# Editing a minibinder against adenosylcobinamide kinase

On bacterial adenosylcobinamide kinase, the binder covered a largely hydrophobic loop, a helix face mixing charged and small side chains, and a neighbouring patch of sheet. All structures and effects on binding described here were computed, not measured in a laboratory.

Target sequence: MILIIGGSHQGKYKYAASQYDEKNIWNEFHLFVKEKLEQGKTPEEIESEVNERIGLNSKLVIISNELGCGIVPFTKEDRDYRELTGRLLCKIAEKSDAVFRMTCGIAQRIK

Starting binder, 78 residues: GRELEEALRKFEEFLLEKFKFIISILFYLDEDGYLEIKVFGFKDDPKVKEDLQKFKKKLAYELGIDNVIVKYYADNSN

Structure prediction before any mutation:
Amino acid sequence: MILIIGGSHQGKYKYAASQYDEKNIWNEFHLFVKEKLEQGKTPEEIESEVNERIGLNSKLVIISNELGCGIVPFTKEDRDYRELTGRLLCKIAEKSDAVFRMTCGIAQRIK
Amino acid sequence: GRELEEALRKFEEFLLEKFKFIISILFYLDEDGYLEIKVFGFKDDPKVKEDLQKFKKKLAYELGIDNVIVKYYADNSN
Repeated sequence: MILIIGGSHQGKYKYAASQYDEKNIWNEFHLFVKEKLEQGKTPEEIESEVNERIGLNSKLVIISNELGCGIVPFTKEDRDYRELTGRLLCKIAEKSDAVFRMTCGIAQRIK
Repeated sequence: GRELEEALRKFEEFLLEKFKFIISILFYLDEDGYLEIKVFGFKDDPKVKEDLQKFKKKLAYELGIDNVIVKYYADNSN
């Protein structure tokens, strides 16, 4: 399993598609987390679904934005979203064979 | 202010360069004026906490900001 992170428009999908089979790409992982929270899912339910998808395909290439540049808003909902996404990405990174951070189209291997 | 924002940006760059296993750094400024710094990574390394405590002391000494909470969240495997 592979994890690719970076800010918006840093070339994450292009890099993933150049190196891996597009059928295994799970793009916009951070938006999956956001959508599930908006549907009223608990963090535990969201993590359970993530673990299930990982278990069904060991070749997953997960792509997510980094959520952490600058001072974040005070709203509890945005804070919970950013923290859950960060926690889940750490667990994904631990299970991954490699982790890349994309900056301006350049891949830096961080695991 | 601007001095705080610059200090936070420089510290973020420092942590991400020094610790490749850091995934996310979140800065919150709450209603009571507390600055929370929450760092998420996939490796438990006590040097991250040490550098967070040093930065907390730097904010107090250089900017007079004493209401700072720092936390490092490494892998949650029990």

Each variant was built on the best design so far, the incumbent, and compared with it.

## I23V and F42Y

Binder Ile23, in the first strand, packed against target Ile5, Leu89 and Cys90, while loop residue Phe42 lay against target Ala93 and Lys111. The predicted effect was reduced engagement relative to the starting design. No reliable pose emerged, so contacts could not explain the loss.

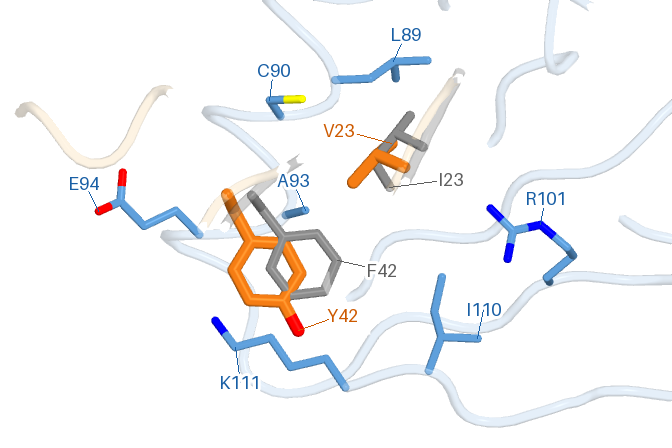
I23V and F42Y near target Leu89, Cys90, Ala93 and Lys111, with old side chains gray, new ones orange and target residues blue. Each close-up shows one of several predicted models, with close polar atoms joined by dashes; the text follows the consensus of the predictions, so the two can differ.

## I25S and F40E

Binder Ile25, in the first strand, grazed target Gly68; Phe40, in the second, covered Glu83, Gly86 and Arg87 of the target helix. With these edits, the modelled association seemed to deteriorate sharply. The pose was uncertain, but glutamate plausibly made a poor substitute for a ring beside acidic Glu83.

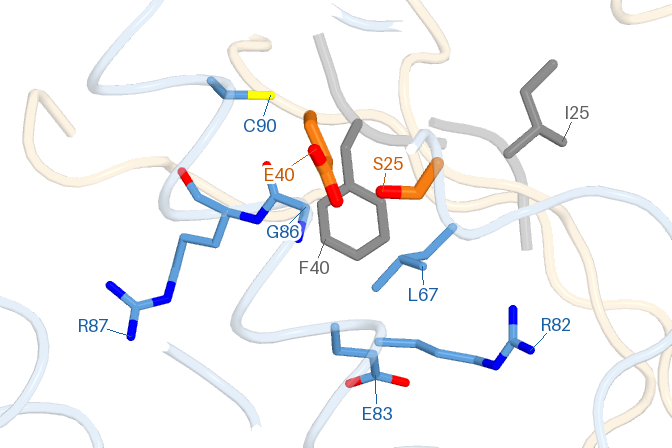
F40E and I25S, laid onto the earlier design's pose, near target Leu67, Glu83, Gly86 and Arg87.

## I22W and F40Y

Binder loop residue Ile22 hydrogen-bonded through its backbone to target Arg101, and Phe40 rested on the target helix. The variant was expected to fall far short of the incumbent. It could not be placed confidently; either larger side chain may have crowded the interface.

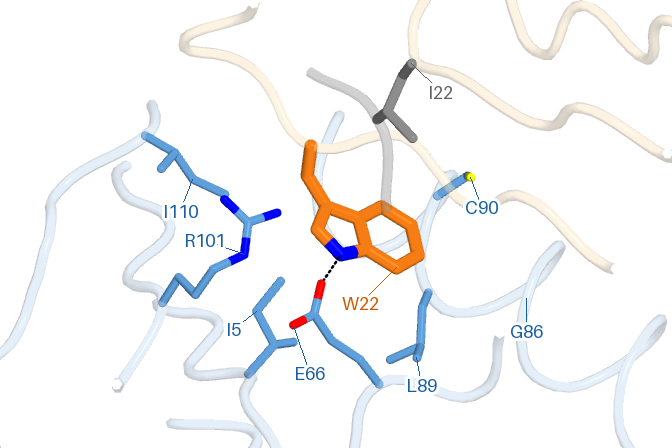
I22W near target Ile5, Arg101 and Ile110.

## L16A, S24D, Y28I and L29P

Binder Leu16, in the first helix, brushed target Arg101. Along the first strand, Ser24 grazed target Leu67, Tyr28 contacted target Val72 and Arg79 and hydrogen-bonded to Glu83, and Leu29 met target Phe74. Predicted affinity decreased greatly, and no dependable pose remained. Proline may have distorted the strand, and isoleucine could not supply tyrosine's hydroxyl.

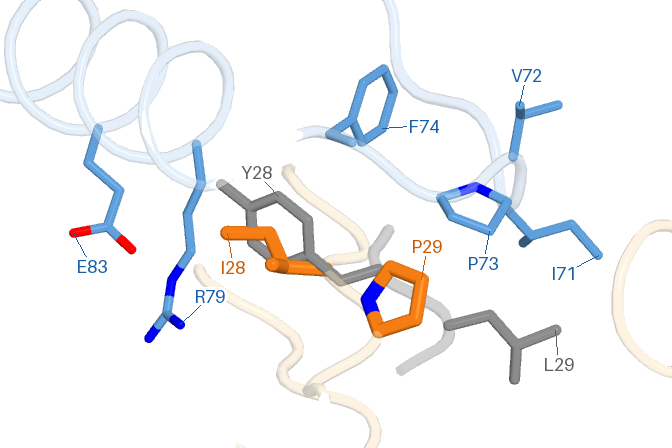
Y28I and L29P near target Val72, Phe74, Arg79 and Glu83.

## I22H and L29M

Binder Ile22 offered its backbone to target Arg101, while Leu29 leaned on target Phe74. In the prediction, this binder badly underperformed the incumbent. With its placement unresolved, the cause stayed unclear.

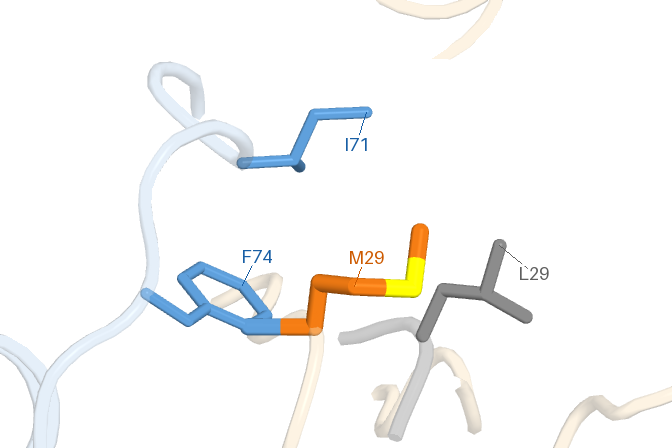
L29M beside target Ile71 and Phe74.

## D75G and N76S

In the binder's tail, Asp75 sat near the like charge of target Glu94, and Asn76 touched target Arg87. Computed engagement improved, and this variant became the incumbent.

Gly75 only brushed target Cys90 and Glu94, the Ser76 backbone hydrogen-bonded to Glu94, and binder Ser24 gained contact with target Glu66. Relief of charge repulsion probably helped, although the two edits were not tested apart.

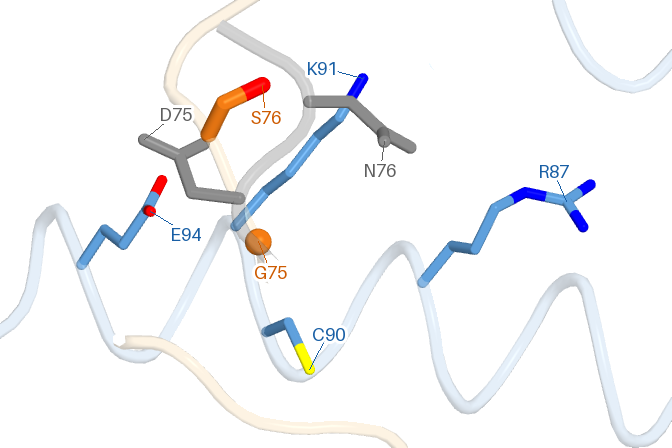
D75G and N76S near target Arg87, Cys90 and Glu94.

## L26V and G75R

Binder Leu26, in the first strand, lay against target Arg82 and Glu83; Gly75 skimmed target Cys90 and Glu94. Given these edits, the variant was expected to fall short of the incumbent.

Val26 kept both partners and added target Phe74, and Arg75 met Glu94 without a salt bridge. However, binder Ile23 lost target Ile5 and its backbone bond to Arg101, and binder Glu36 approached the like charge of target Glu83. These distant costs may have outweighed the local gains.

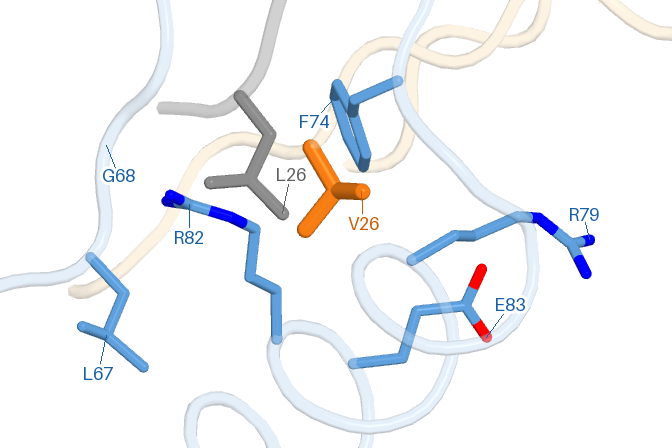
L26V near target Phe74, Arg82 and Glu83.

## L16E and G75E

Binder Leu16 lightly touched target Arg101, as Gly75 did target Cys90 and Glu94. With both made glutamate, the predicted association seemed to weaken.

Glu75 formed a salt bridge with target Lys91, but Glu16 sat near acidic target Glu66, and binder Glu36 lost its bridge to target Arg79. The new attraction apparently did not compensate.

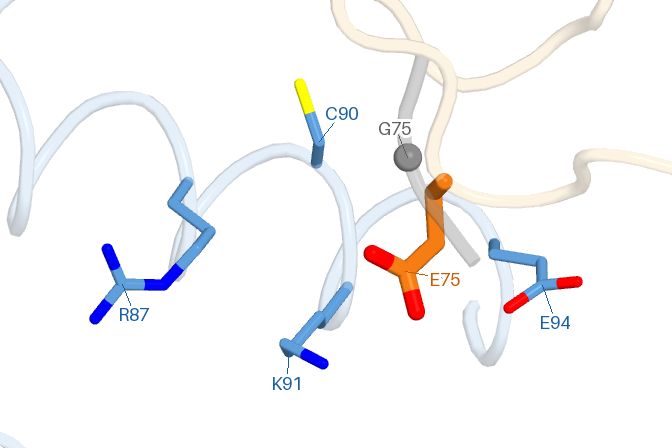
G75E near target Cys90, Lys91 and Glu94.

## I25M and F42Q

Binder Ile25 grazed target Gly68 and Cys69, while Phe42 nestled against target Ala93, Ile110 and Lys111. Modelled affinity fell far below the incumbent's. No trustworthy pose resulted, though polar glutamine was probably a poor replacement for the ring's hydrophobic surface.

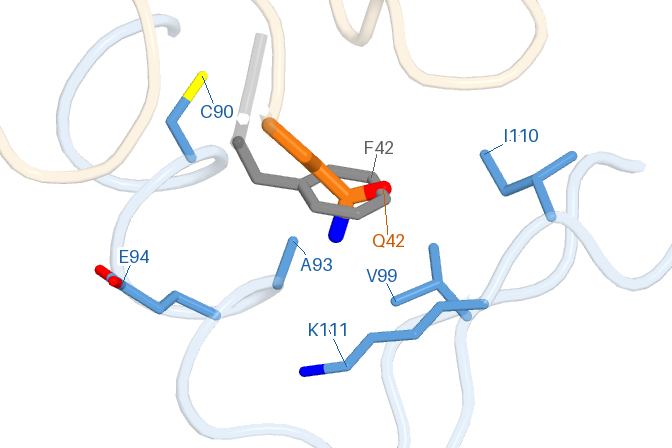
F42Q near target Ala93, Ile110 and Lys111.

## E12D, I22M, I23V and S24N

Binder Glu12, in the first helix, touched target Cys69, and Ser24 touched target Glu66. The backbones of binder Ile22 and Ile23 bonded to target Arg101, with Ile23 also contacting target Ile5, Leu89 and Cys90. As modelled, the variant underperformed the incumbent.

Met22 kept its bond, and Asn24 bonded to the backbone of target Leu67. Asp12 lost steady contact, while Val23 kept its packing but lost the Arg101 bond. Either shortened side chain could have contributed.

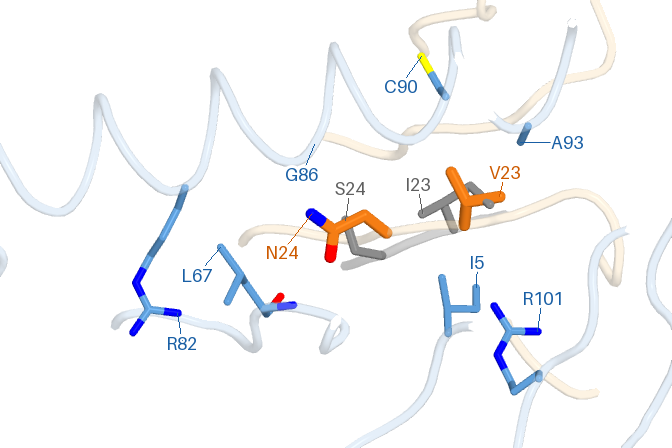
I23V and S24N near target Ile5, Leu67, Cys90 and Arg101.

## L16G and G75N

Binder Leu16 made only glancing contact with target Arg101, and Gly75 with target Cys90 and Glu94. The edits reduced predicted engagement relative to the incumbent.

Asn75 settled against Cys90 and Glu94, but Gly16 had no steady partner, and binder Ile23 lost target Ile5 and Arg101. Glycine may have loosened the binder's helix and shifted the adjoining strand.

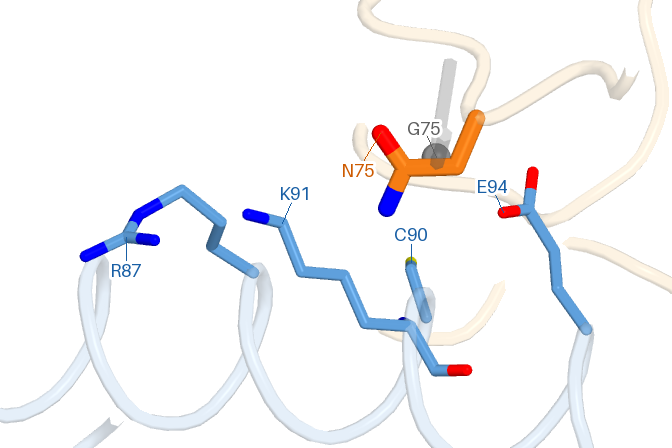
G75N near target Cys90 and Glu94.

## F40I and F42L

Binder Phe40 covered target Glu83, Gly86 and Arg87, and Phe42 covered target Ala93, Ile110 and Lys111. With both rings replaced, the computed association seemed to deteriorate severely. No convincing pose was found. Both replacements were hydrophobic, suggesting that size or flatness mattered at one position or both.

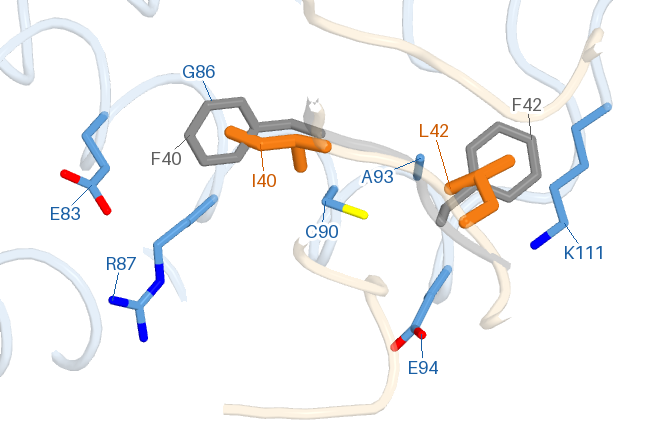
F40I and F42L near target Gly86, Arg87, Ala93 and Lys111.

## E36Y and K38V

In the binder's second strand, Glu36 formed a salt bridge with target Arg79. Lys38 bridged to target Glu83 but also lay near positive Arg79. The variant was expected to surpass the incumbent, and both edits were carried forward.

Tyr36 made no steady contact, and Val38 scarcely reached Glu83. Elsewhere, binder Leu29, Phe40 and Phe42 gained target Ile71, Cys90 and Glu94, respectively. Strand-favoring residues and relief of repulsion may have seated the binder better, despite the lost salt bridges.

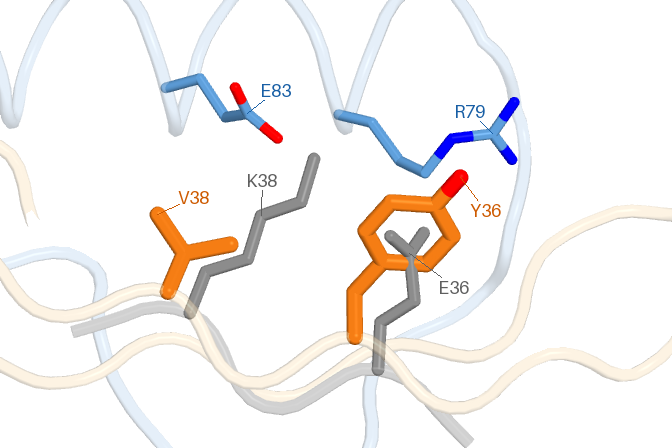
E36Y and K38V near target Arg79 and Glu83.

## L8E, D30E, E31A and S76A

Binder Leu8, in the first helix, packed against target Ile71. Asp30, ending the first strand, brushed target Phe74 and Arg79; loop residue Glu31 bridged to Arg79; and Ser76 hydrogen-bonded to target Glu94. Predicted affinity dropped steeply relative to the incumbent.

Glu30 took over the salt bridge and Ala76 kept a backbone bond, but Glu8 hardly touched Ile71. Binder Leu29 also lost Ile71, and binder Lys71 and Tyr73 lost their bonds to target Glu83. Placing a charge against the hydrophobic loop was one likely cost.

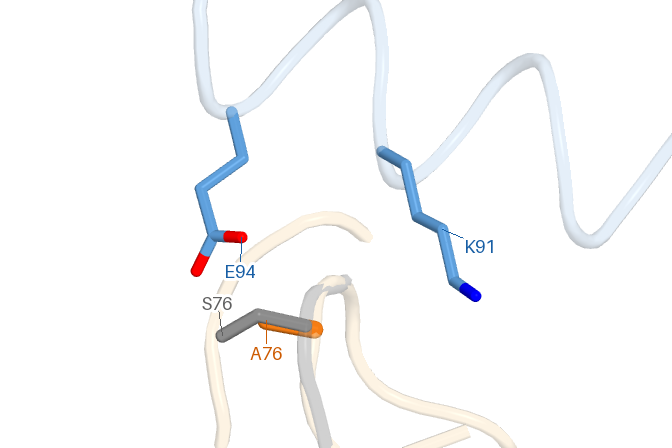
S76A near target Lys91 and Glu94.

## F40Y and G75D

Binder Phe40 lay across target Glu83, Gly86, Arg87 and Cys90, while Gly75 skimmed target Cys90, Lys91 and Glu94. In the prediction, this binder performed far below the incumbent. Its pose was unreliable, but aspartate may have restored repulsion with Glu94, and the added hydroxyl may have fitted poorly.

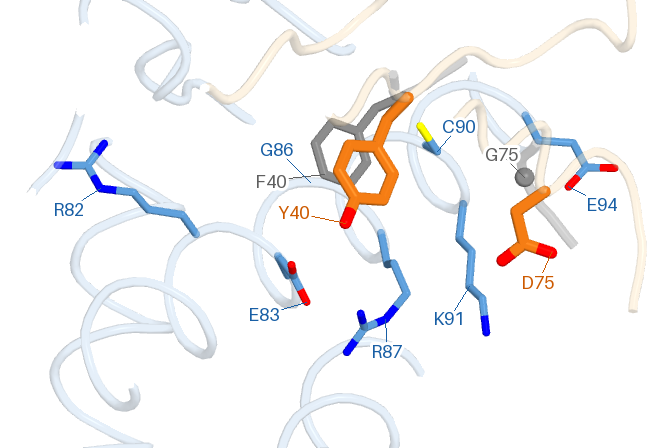
F40Y and G75D near target Glu83, Gly86, Cys90 and Glu94.

## D30Q and K71Y

Binder Asp30 grazed target Phe74 and Arg79, and Lys71, in the third strand, formed a salt bridge with target Glu83. The computed effect was a large reduction in engagement.

Gln30 hydrogen-bonded to Arg79, but binder Glu31 lost its bridge there, Tyr71 found no steady partner, and binder Leu29 lost target Ile71. A neutral hydrogen bond probably could not replace the charge pairs and packing.

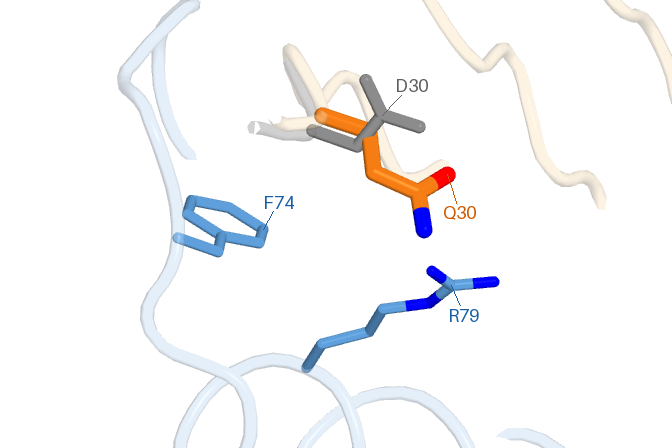
D30Q beside target Phe74 and Arg79.

## F14Y, L29I, A74S and S77N

Binder Leu29 touched target Ile71 and Phe74. Phe14, in the first helix, and tail residues Ala74 and Ser77 had no lasting target contacts. With these edits, the modelled association seemed to improve, making this variant the incumbent.

Ile29 retained Ile71, Ser74 brushed target Cys90, and Tyr14 and Asn77 remained without steady partners. Binder Asn78 gained a bond to the backbone of target Arg87 and contact with Lys91. A better-seated tail may have outweighed losses such as the backbone bond between binder Phe27 and target Val72.

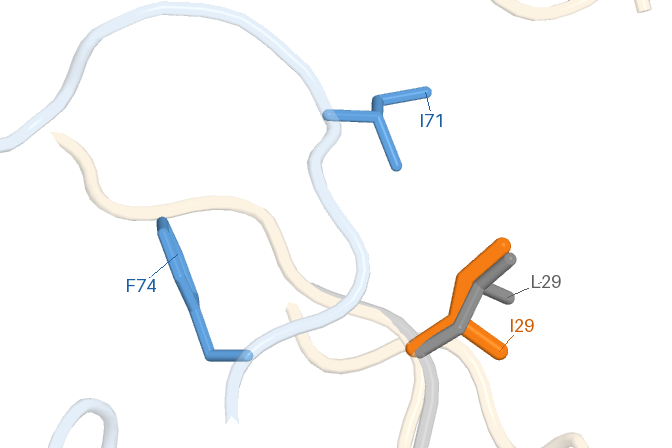
L29I beside target Ile71 and Phe74.

## I23V, Y34N, F40Y and G75Y

Binder Ile23 contacted target Ile5, Cys90, Ala93 and Arg101. Phe40 covered the target helix around Gly86, Gly75 grazed it farther along, and Tyr34, in the second strand, had no steady partner. The variant was expected to fall far short of the incumbent.

Val23 packed only against target Leu89. Tyr40 bonded to the backbone of target Glu83, and Tyr75 lay on target Cys90, Lys91 and Glu94, but binder Lys71 lost its salt bridge. The bulkier residues may have displaced the binder.

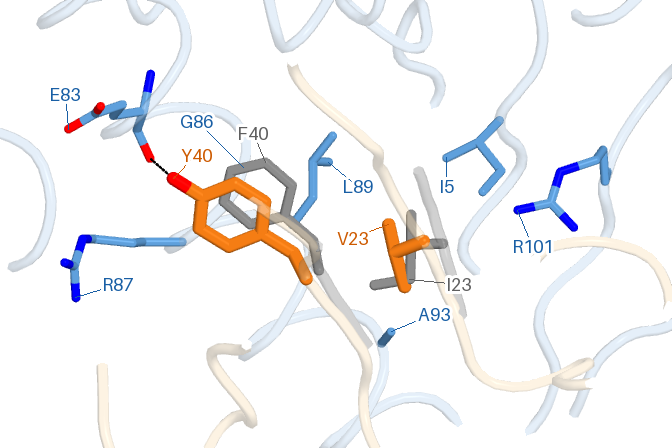
I23V and F40Y near target Ile5, Glu83, Gly86 and Leu89.

## What the target wanted

The best design carried F14Y, L29I, E36Y, K38V, A74S, D75G, N76S and S77N, and was predicted to bind far better than the start.

Final binder: GRELEEALRKFEEYLLEKFKFIISILFYIDEDGYLYIVVFGFKDDPKVKEDLQKFKKKLAYELGIDNVIVKYYSGSNN

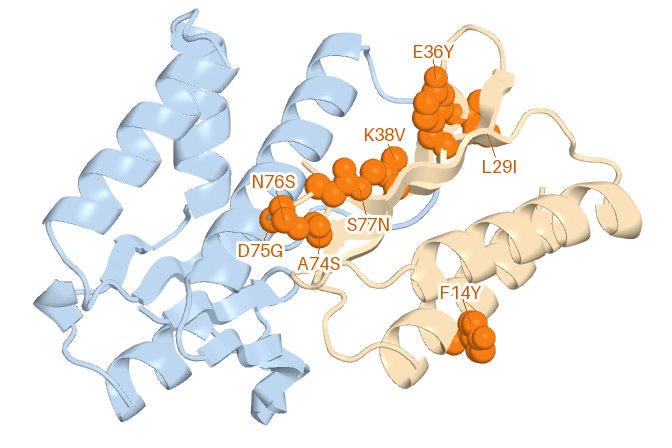
The final complex, with the target pale blue, the binder pale orange and side chains that differ from the start as orange spheres.

Every variant combined edits, so preferences at single positions remained inferences. At the centre of the interface, the predictions favored binder Ile23 against target Ile5, Cys90 and Ala93, with the backbones of Ile22 and Ile23 bonded to target Arg101. They also favored phenylalanine at binder position 40, over target Gly86, and at 42, against target Ala93 and Ile110.

Target Ile71 was best served by hydrophobic partners: binder Leu4, Leu8, Phe27 and Ile29. Along the target helix, the favored arrangement put binder Leu26 against Arg82, binder Glu31 with Arg79, and binder Lys71 and Tyr28 with Glu83. The binder's tail did best with glycine at 75 and with Asn78 reaching target Arg87.

The predictions disfavored variants that shortened binder Ile23, replaced Leu16, Ile22, Phe40 or Phe42, or put acidic groups beside target Glu66, Ile71 or Glu94. A new local contact seldom paid off when the central packing or the charge pairs of binder Glu31 and Lys71 were lost.